# Variants of a helical minibinder against an ArsR-family regulator

Target, an ArsR-family transcriptional regulator from Actinomycetes: MPLNHVQRPLYEVKANLFKGLAHPYRIRILELLAGAAEVSVTDLQAETGLEASHLSQHLAVLRRHRLVESERRASHVFYRLADRRTAELLSVARSLLLSMLEGDGGRLAQAQTLPQIPDGPATVDTAATTSEPAS

Starting minibinder, 69 residues: HLSKKERRAMLKELNEIYEKYPAELEEVVDEMYDNDGFPSDIENWSEEEIEAFEILLYKKIKRRLRELQ

Backbone model:
Amino acid sequence: MPLNHVQRPLYEVKANLFKGLAHPYRIRILELLAGAAEVSVTDLQAETGLEASHLSQHLAVLRRHRLVESERRASHVFYRLADRRTAELLSVARSLLLSMLEGDGGRLAQAQTLPQIPDGPATVDTAATTSEPAS
Amino acid sequence: HLSKKERRAMLKELNEIYEKYPAELEEVVDEMYDNDGFPSDIENWSEEEIEAFEILLYKKIKRRLRELQ
Repeated sequence: MPLNHVQRPLYEVKANLFKGLAHPYRIRILELLAGAAEVSVTDLQAETGLEASHLSQHLAVLRRHRLVESERRASHVFYRLADRRTAELLSVARSLLLSMLEGDGGRLAQAQTLPQIPDGPATVDTAATTSEPAS
Repeated sequence: HLSKKERRAMLKELNEIYEKYPAELEEVVDEMYDNDGFPSDIENWSEEEIEAFEILLYKKIKRRLRELQ
């Protein structure tokens, strides 16, 4: 269903927009599109590793939420963000997430600087951890 | 109801179809959302609903491609 804020309060329309974003694969697709002027369906499939049914479903959801646009060129289809401000929204969300993870990473880094038990025949390194690599 | 082997073969063929006929497959997906009662909240689908979508997509795209020939 296309968005039509004349029929609904803006906060309901905004909530529906976020439903379009609320899936890891859709976020990944949008990130790929934010990094390029356009991306073919073939390249999206290669970059996401998604099978045709899954990728086509997520792209349809993104089109129906007006987050992406497609263009047929001969036997190929190319995608782009419908509006580059979606890239800005993702950037803000990334900043928020990184701030939360820096708190966790700071605690992990502090724990990793604690003295370790001297090495015997084998070192038991407590750095076997829940730390996350940077995204 | 598809066996695990049958489903894998169908999905492999769907990948080949999407590579060659991406626009046609996407048109079928749009029609399925518009006409066949599939909700867009795919994150809430059961495995059975996912498989049902795959099977219907396969049937519809095969029919569509036969009509092009």

The site centred on the target's helical stretch from Ala52 to Arg64, flanked by His23, Val41, Gln45 and the strands carrying Arg72 to Tyr79. The binder faced it with three helices and the loop between helices 2 and 3. All structures and binding outcomes here were computed, and none was measured.

Each round was compared with the parent, meaning the best design up to that point. Mutations always refer to the binder.

## Helix 2 and the target's arginines

Round 1 combined Asp30Asn in helix 2, Glu43Val in the loop and Glu54Asp in helix 3. Predicted affinity fell sharply. Position 30 traded its salt bridge with target Arg63 for a hydrogen bond, Val43 lost touch with target His23, and binder Ile42 left target Gln57. Asp54 gained a hydrogen bond to target Ser53. Removing two acids from a basic site probably hurt, though the mutations were not separated.

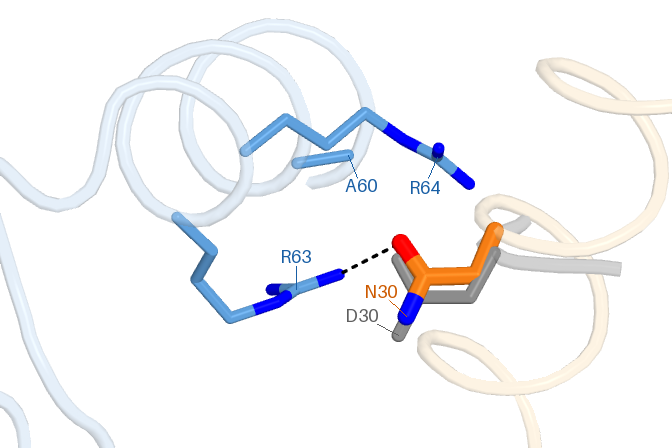
Asp30Asn beside target Ala60, Arg63 and Arg64, with the old side chain gray, the new one orange and target residues blue. Throughout, dashed lines are the polar contacts of just the one model drawn; the discussion ignores those that don't recur across predictions.

In round 2, Ala23Tyr in helix 2 was predicted to be neutral. The ring rested against target Arg72 as the methyl group had, reaching no new partner, and the parent stayed.

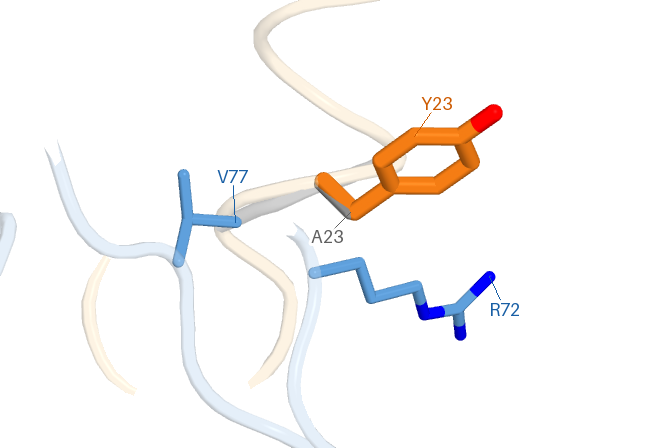
Ala23Tyr beside target Arg72 and Val77.

Round 3 tried Ala23Val, and the modelled interaction got weaker. Valine touched target Val77 as well as Arg72, but binder Glu24 lost its salt bridge to that arginine. Since the larger tyrosine was tolerated, branching close to the backbone seemed a likelier cause than size.

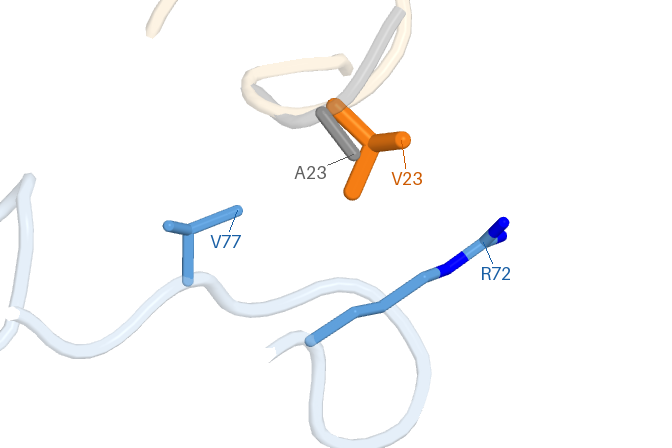
Ala23Val beside target Arg72 and Val77.

Round 4 joined Leu11Met in helix 1 with Val29Ile and Asp30Thr in helix 2, a set predicted to diminish binding greatly. In the parent these positions met target Glu51, Ser56 and Arg63, respectively. The variant could not be placed reliably, so loss of the Asp30 charge was only one possible explanation.

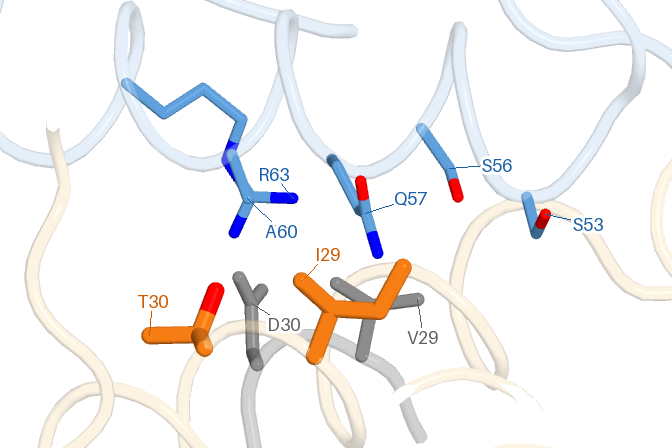
Val29Ile and Asp30Thr near target Ser56, Gln57, Ala60 and Arg63.

## The loop and its flanking helices

With Ile42Phe in the loop, round 5 saw predicted affinity rise. Isoleucine had lain against target Gln57 and His58, and phenylalanine extended that contact to His54 and Val61. The broad ring probably covered this face of the helix better. Binder Asp30 also gained a salt bridge to target Arg64, and binder Tyr33 a hydrogen bond to target Gln57, while binder Val29 left target Ser56. This variant became the parent.

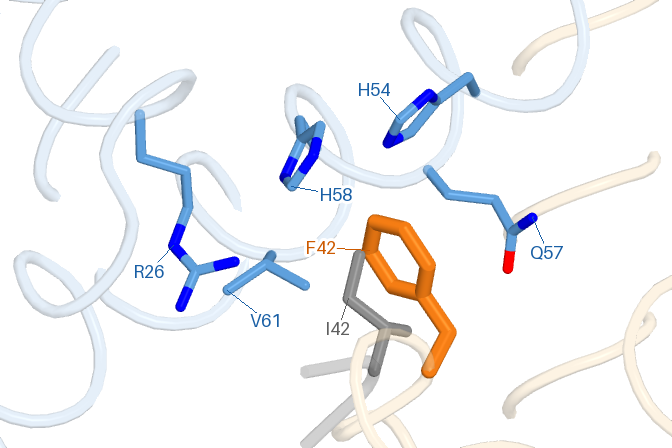
Ile42Phe among target Arg26, His54, Gln57, His58 and Val61.

Round 6 placed Asp34Trp in helix 2, and the modelled interaction got much weaker. Tryptophan leaned on target Arg64, but the salt bridges to it from binder positions 34 and 30 both disappeared, and binder Phe42 slipped off target His54. Aromatic packing apparently could not replace charge pairing here.

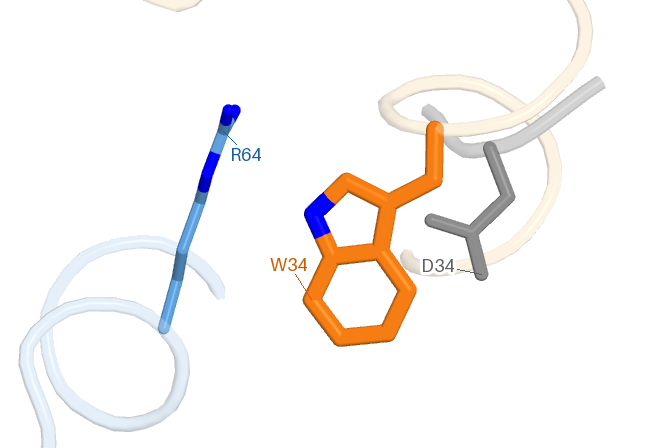
Asp34Trp beside target Arg64.

Leu65Ile in helix 3, tested in round 7, left predicted affinity about level. Neither side chain made lasting contact with the target, and the parent was retained.

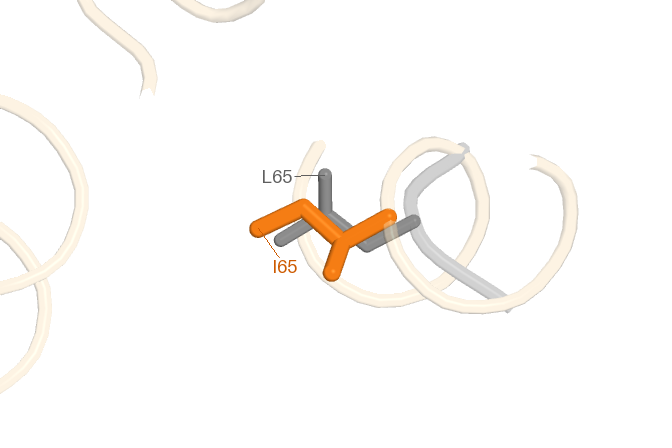
Leu65Ile, with no target residue near enough to draw.

Round 8 brought together Leu25His in helix 2, Glu43Lys in the loop and Phe53Gln in helix 3, and was predicted to be strongly deleterious. The parent's Glu43 touched target His23 and paired with Arg26; lysine did neither, plausibly because like charges repel. Gln53 only grazed target Gln57, which also lost its contacts with binder Tyr33. New interactions, including a hydrogen bond from His25 to target Ser56, did not compensate. No single mutation could be blamed.

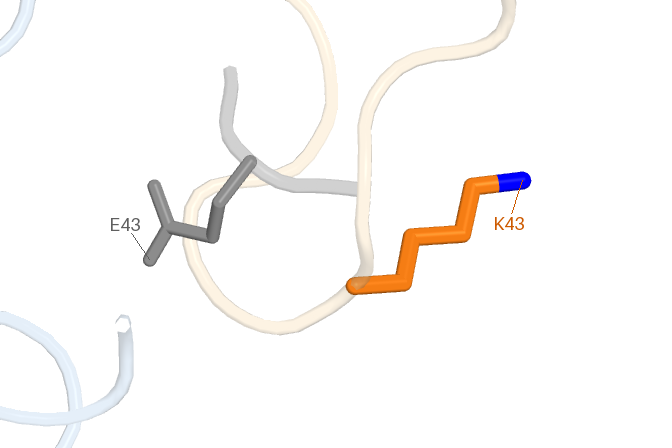
Glu43Lys, with the old binder laid onto the new pose and no target residue near enough to draw.

Round 9 carried Asn15Phe in helix 1, Phe42Trp and Glu54Gln. Predicted affinity fell steeply, and no dependable pose emerged. Phenylalanine could not offer the side-chain hydrogen bonding of Asn15, which had engaged target Gln45 and the Ala52 backbone, and tryptophan may have been too bulky at position 42. Both explanations remained conjecture.

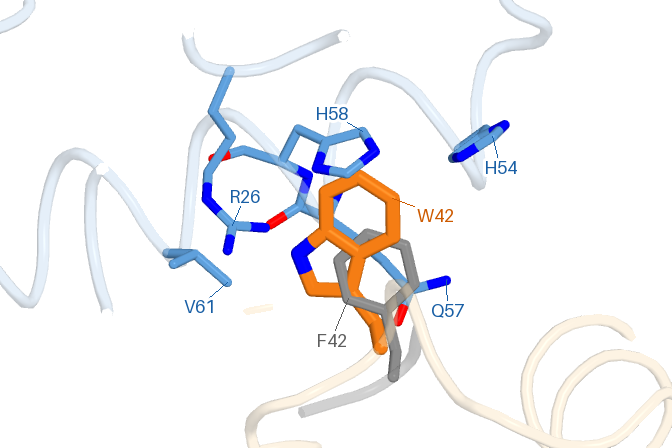
Phe42Trp laid onto the earlier design's pose, near target Arg26, His54, Gln57, His58 and Val61.

## Around target Gln57 and Arg26

Phe53Ile, in round 10, was predicted to diminish binding. The ring had rested on target Gln57, which isoleucine scarcely reached. Binder Phe38 moved against that glutamine while binder Tyr33 lost its hold, as in round 8. Phe53 may therefore have kept the glutamine positioned for Tyr33.

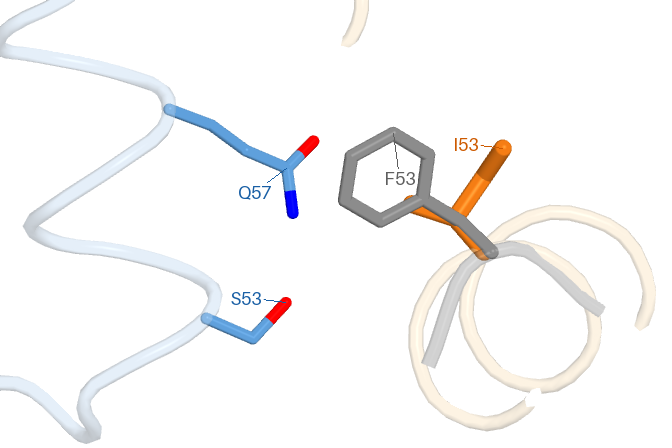
Phe53Ile beside target Ser53 and Gln57.

Round 11 shortened a loop acid with Glu43Asp, and the modelled interaction was essentially unchanged in strength. Aspartate kept the salt bridge to target Arg26 but dropped the His23 contact, suggesting that charge mattered more than length. The parent kept Glu43.

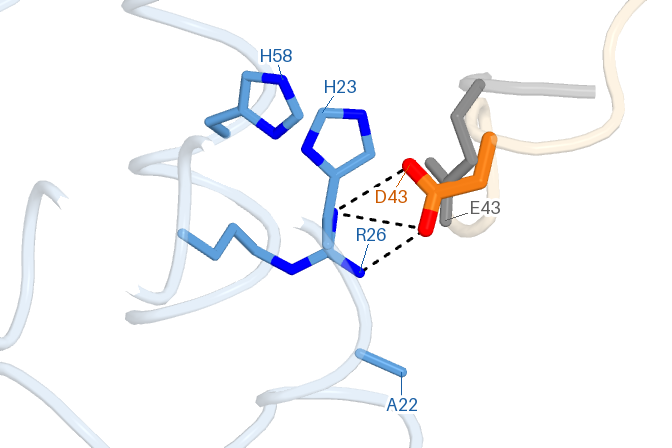
Glu43Asp near target Ala22, His23, Arg26 and His58.

In round 12, the loop mutation Trp45Tyr was predicted to boost binding, and it was carried forward. The contacts did not explain why: tyrosine only brushed target Gln57, where tryptophan had packed, and binder Phe42 lost contact with target His54.

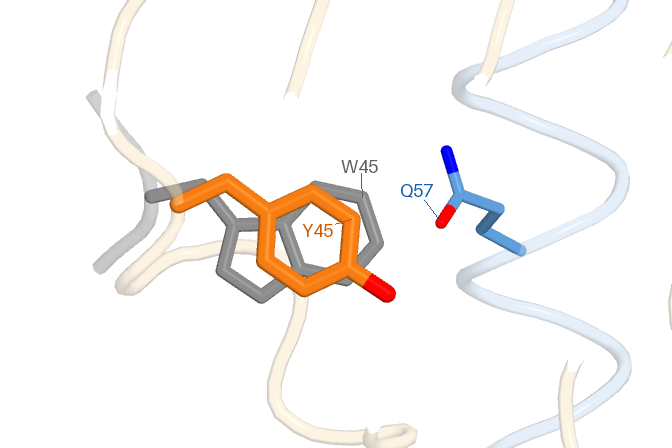
Trp45Tyr beside target Gln57.

Round 13 removed the hydroxyl with Tyr45Phe, and predicted affinity fell sharply. Both rings lay at the edge of target Gln57's reach, but binder Val29 and Tyr33 stopped packing against that residue. A polar group, which tyrosine and tryptophan share, may have helped organize this region, although position 45 showed no hydrogen bond to the target.

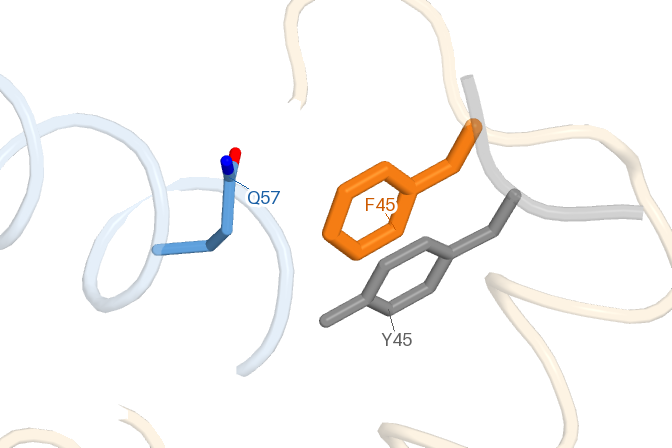
Tyr45Phe beside target Gln57.

## Helix 1 and the target's Gln45 and Glu51

Round 14 combined Leu11Thr in helix 1 with Ile50Thr and Leu65Ile in helix 3. The modelled interaction got stronger, and all three entered the parent. Thr11 settled against target Glu51, which leucine had only skimmed in the previous parent, and binder Glu54 came to rest on target Ser53. Positions 50 and 65 made no persistent target contact. Leu65Ile alone had been neutral, hinting at the threonines, but neither was tested separately.

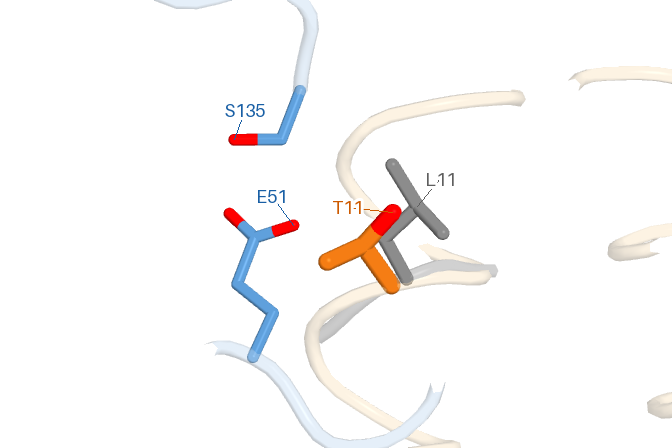
Leu11Thr near target Glu51 and Ser135.

Asn15Asp, in round 15, was predicted to be neutral and was not kept. The similarly shaped aspartate preserved the hydrogen bonds to target Gln45 and the Ala52 backbone.

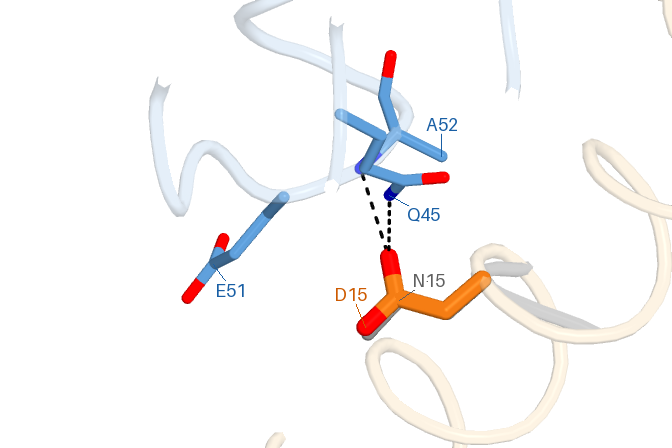
Asn15Asp beside target Gln45, Glu51 and Ala52.

## From target Tyr79 to Val61

Round 16 repeated Asn15Asp alongside Glu26Leu and Tyr33Phe in helix 2, and the modelled interaction became far weaker. Leu26 nestled among target Ser56, Leu59, Val77 and Tyr79, but gave up the salt bridge to Arg63 and the hydrogen bond to Tyr79. Phe33 kept its packing without the hydrogen bond to target Gln57. Because Asn15Asp alone had been neutral, one or both helix 2 mutations were probably responsible.

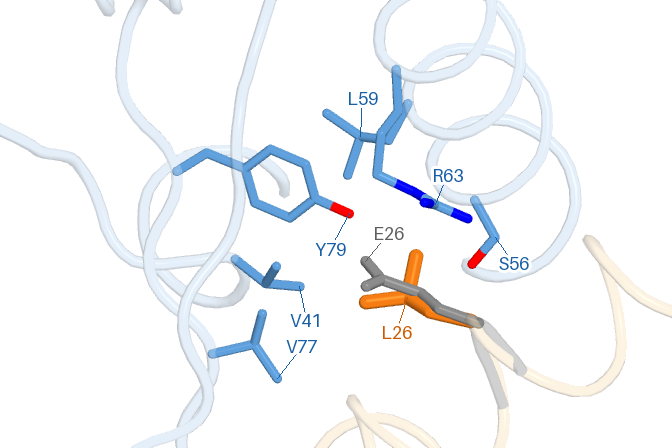
Glu26Leu among target Val41, Ser56, Leu59, Arg63, Val77 and Tyr79.

Round 17 put Ser40Tyr in the loop, and predicted affinity held about steady. Serine had hardly reached target Val61, whereas tyrosine lay across Val61, Arg64 and His65. The added contact brought no clear computed benefit, so the parent stood.

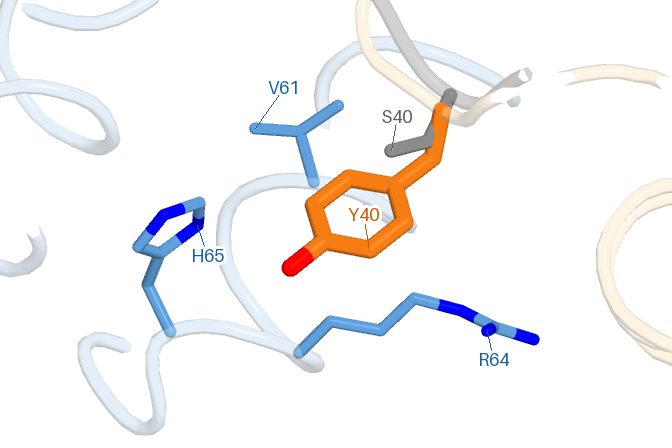
Ser40Tyr beside target Val61, Arg64 and His65.

## The whole interface

The best design was the round 14 variant, carrying Leu11Thr, Ile42Phe, Trp45Tyr, Ile50Thr and Leu65Ile. Its predicted binding was far stronger than the starting design's, and its interface was modelled with confidence.

Its sequence: HLSKKERRAMTKELNEIYEKYPAELEEVVDEMYDNDGFPSDFENYSEEETEAFEILLYKKIKRRIRELQ

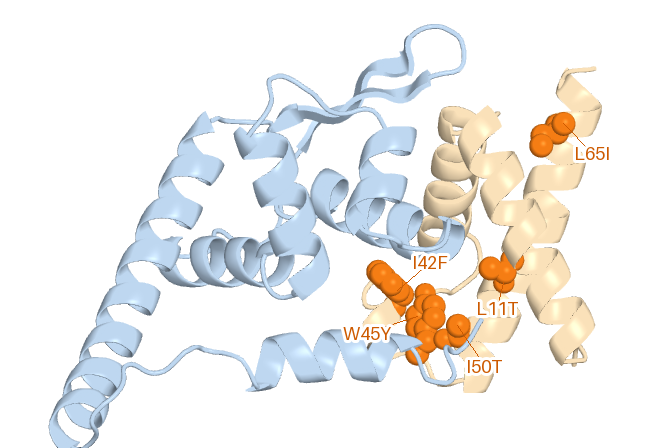
The whole final complex, with the target pale blue, the binder pale orange and side chains that differ from the start as orange spheres.

The predictions favored a binder that met the target's arginines with acids: Glu24 for Arg72, Glu26 and Asp30 for Arg63, Asp30 and Asp34 for Arg64, and either acid at position 43 for Arg26. Around target Gln57 they favored aromatic binder residues, with phenylalanine at 42 and 53, tyrosine at 45 and, less certainly, tyrosine at 33. Binder position 15 accepted asparagine or aspartate for hydrogen bonding, and Thr11 sat against target Glu51. Binder Tyr18, Pro22 and Leu57 supplied further packing but were never varied.

The predictions disfavored replacing those acids with neutral or positive side chains, although only position 34 was tested that way alone. They also argued against valine at 23, phenylalanine at 45 and isoleucine at 53. Extra bulk was not enough by itself, as tyrosine at 23 or 40 left predicted binding about where it was.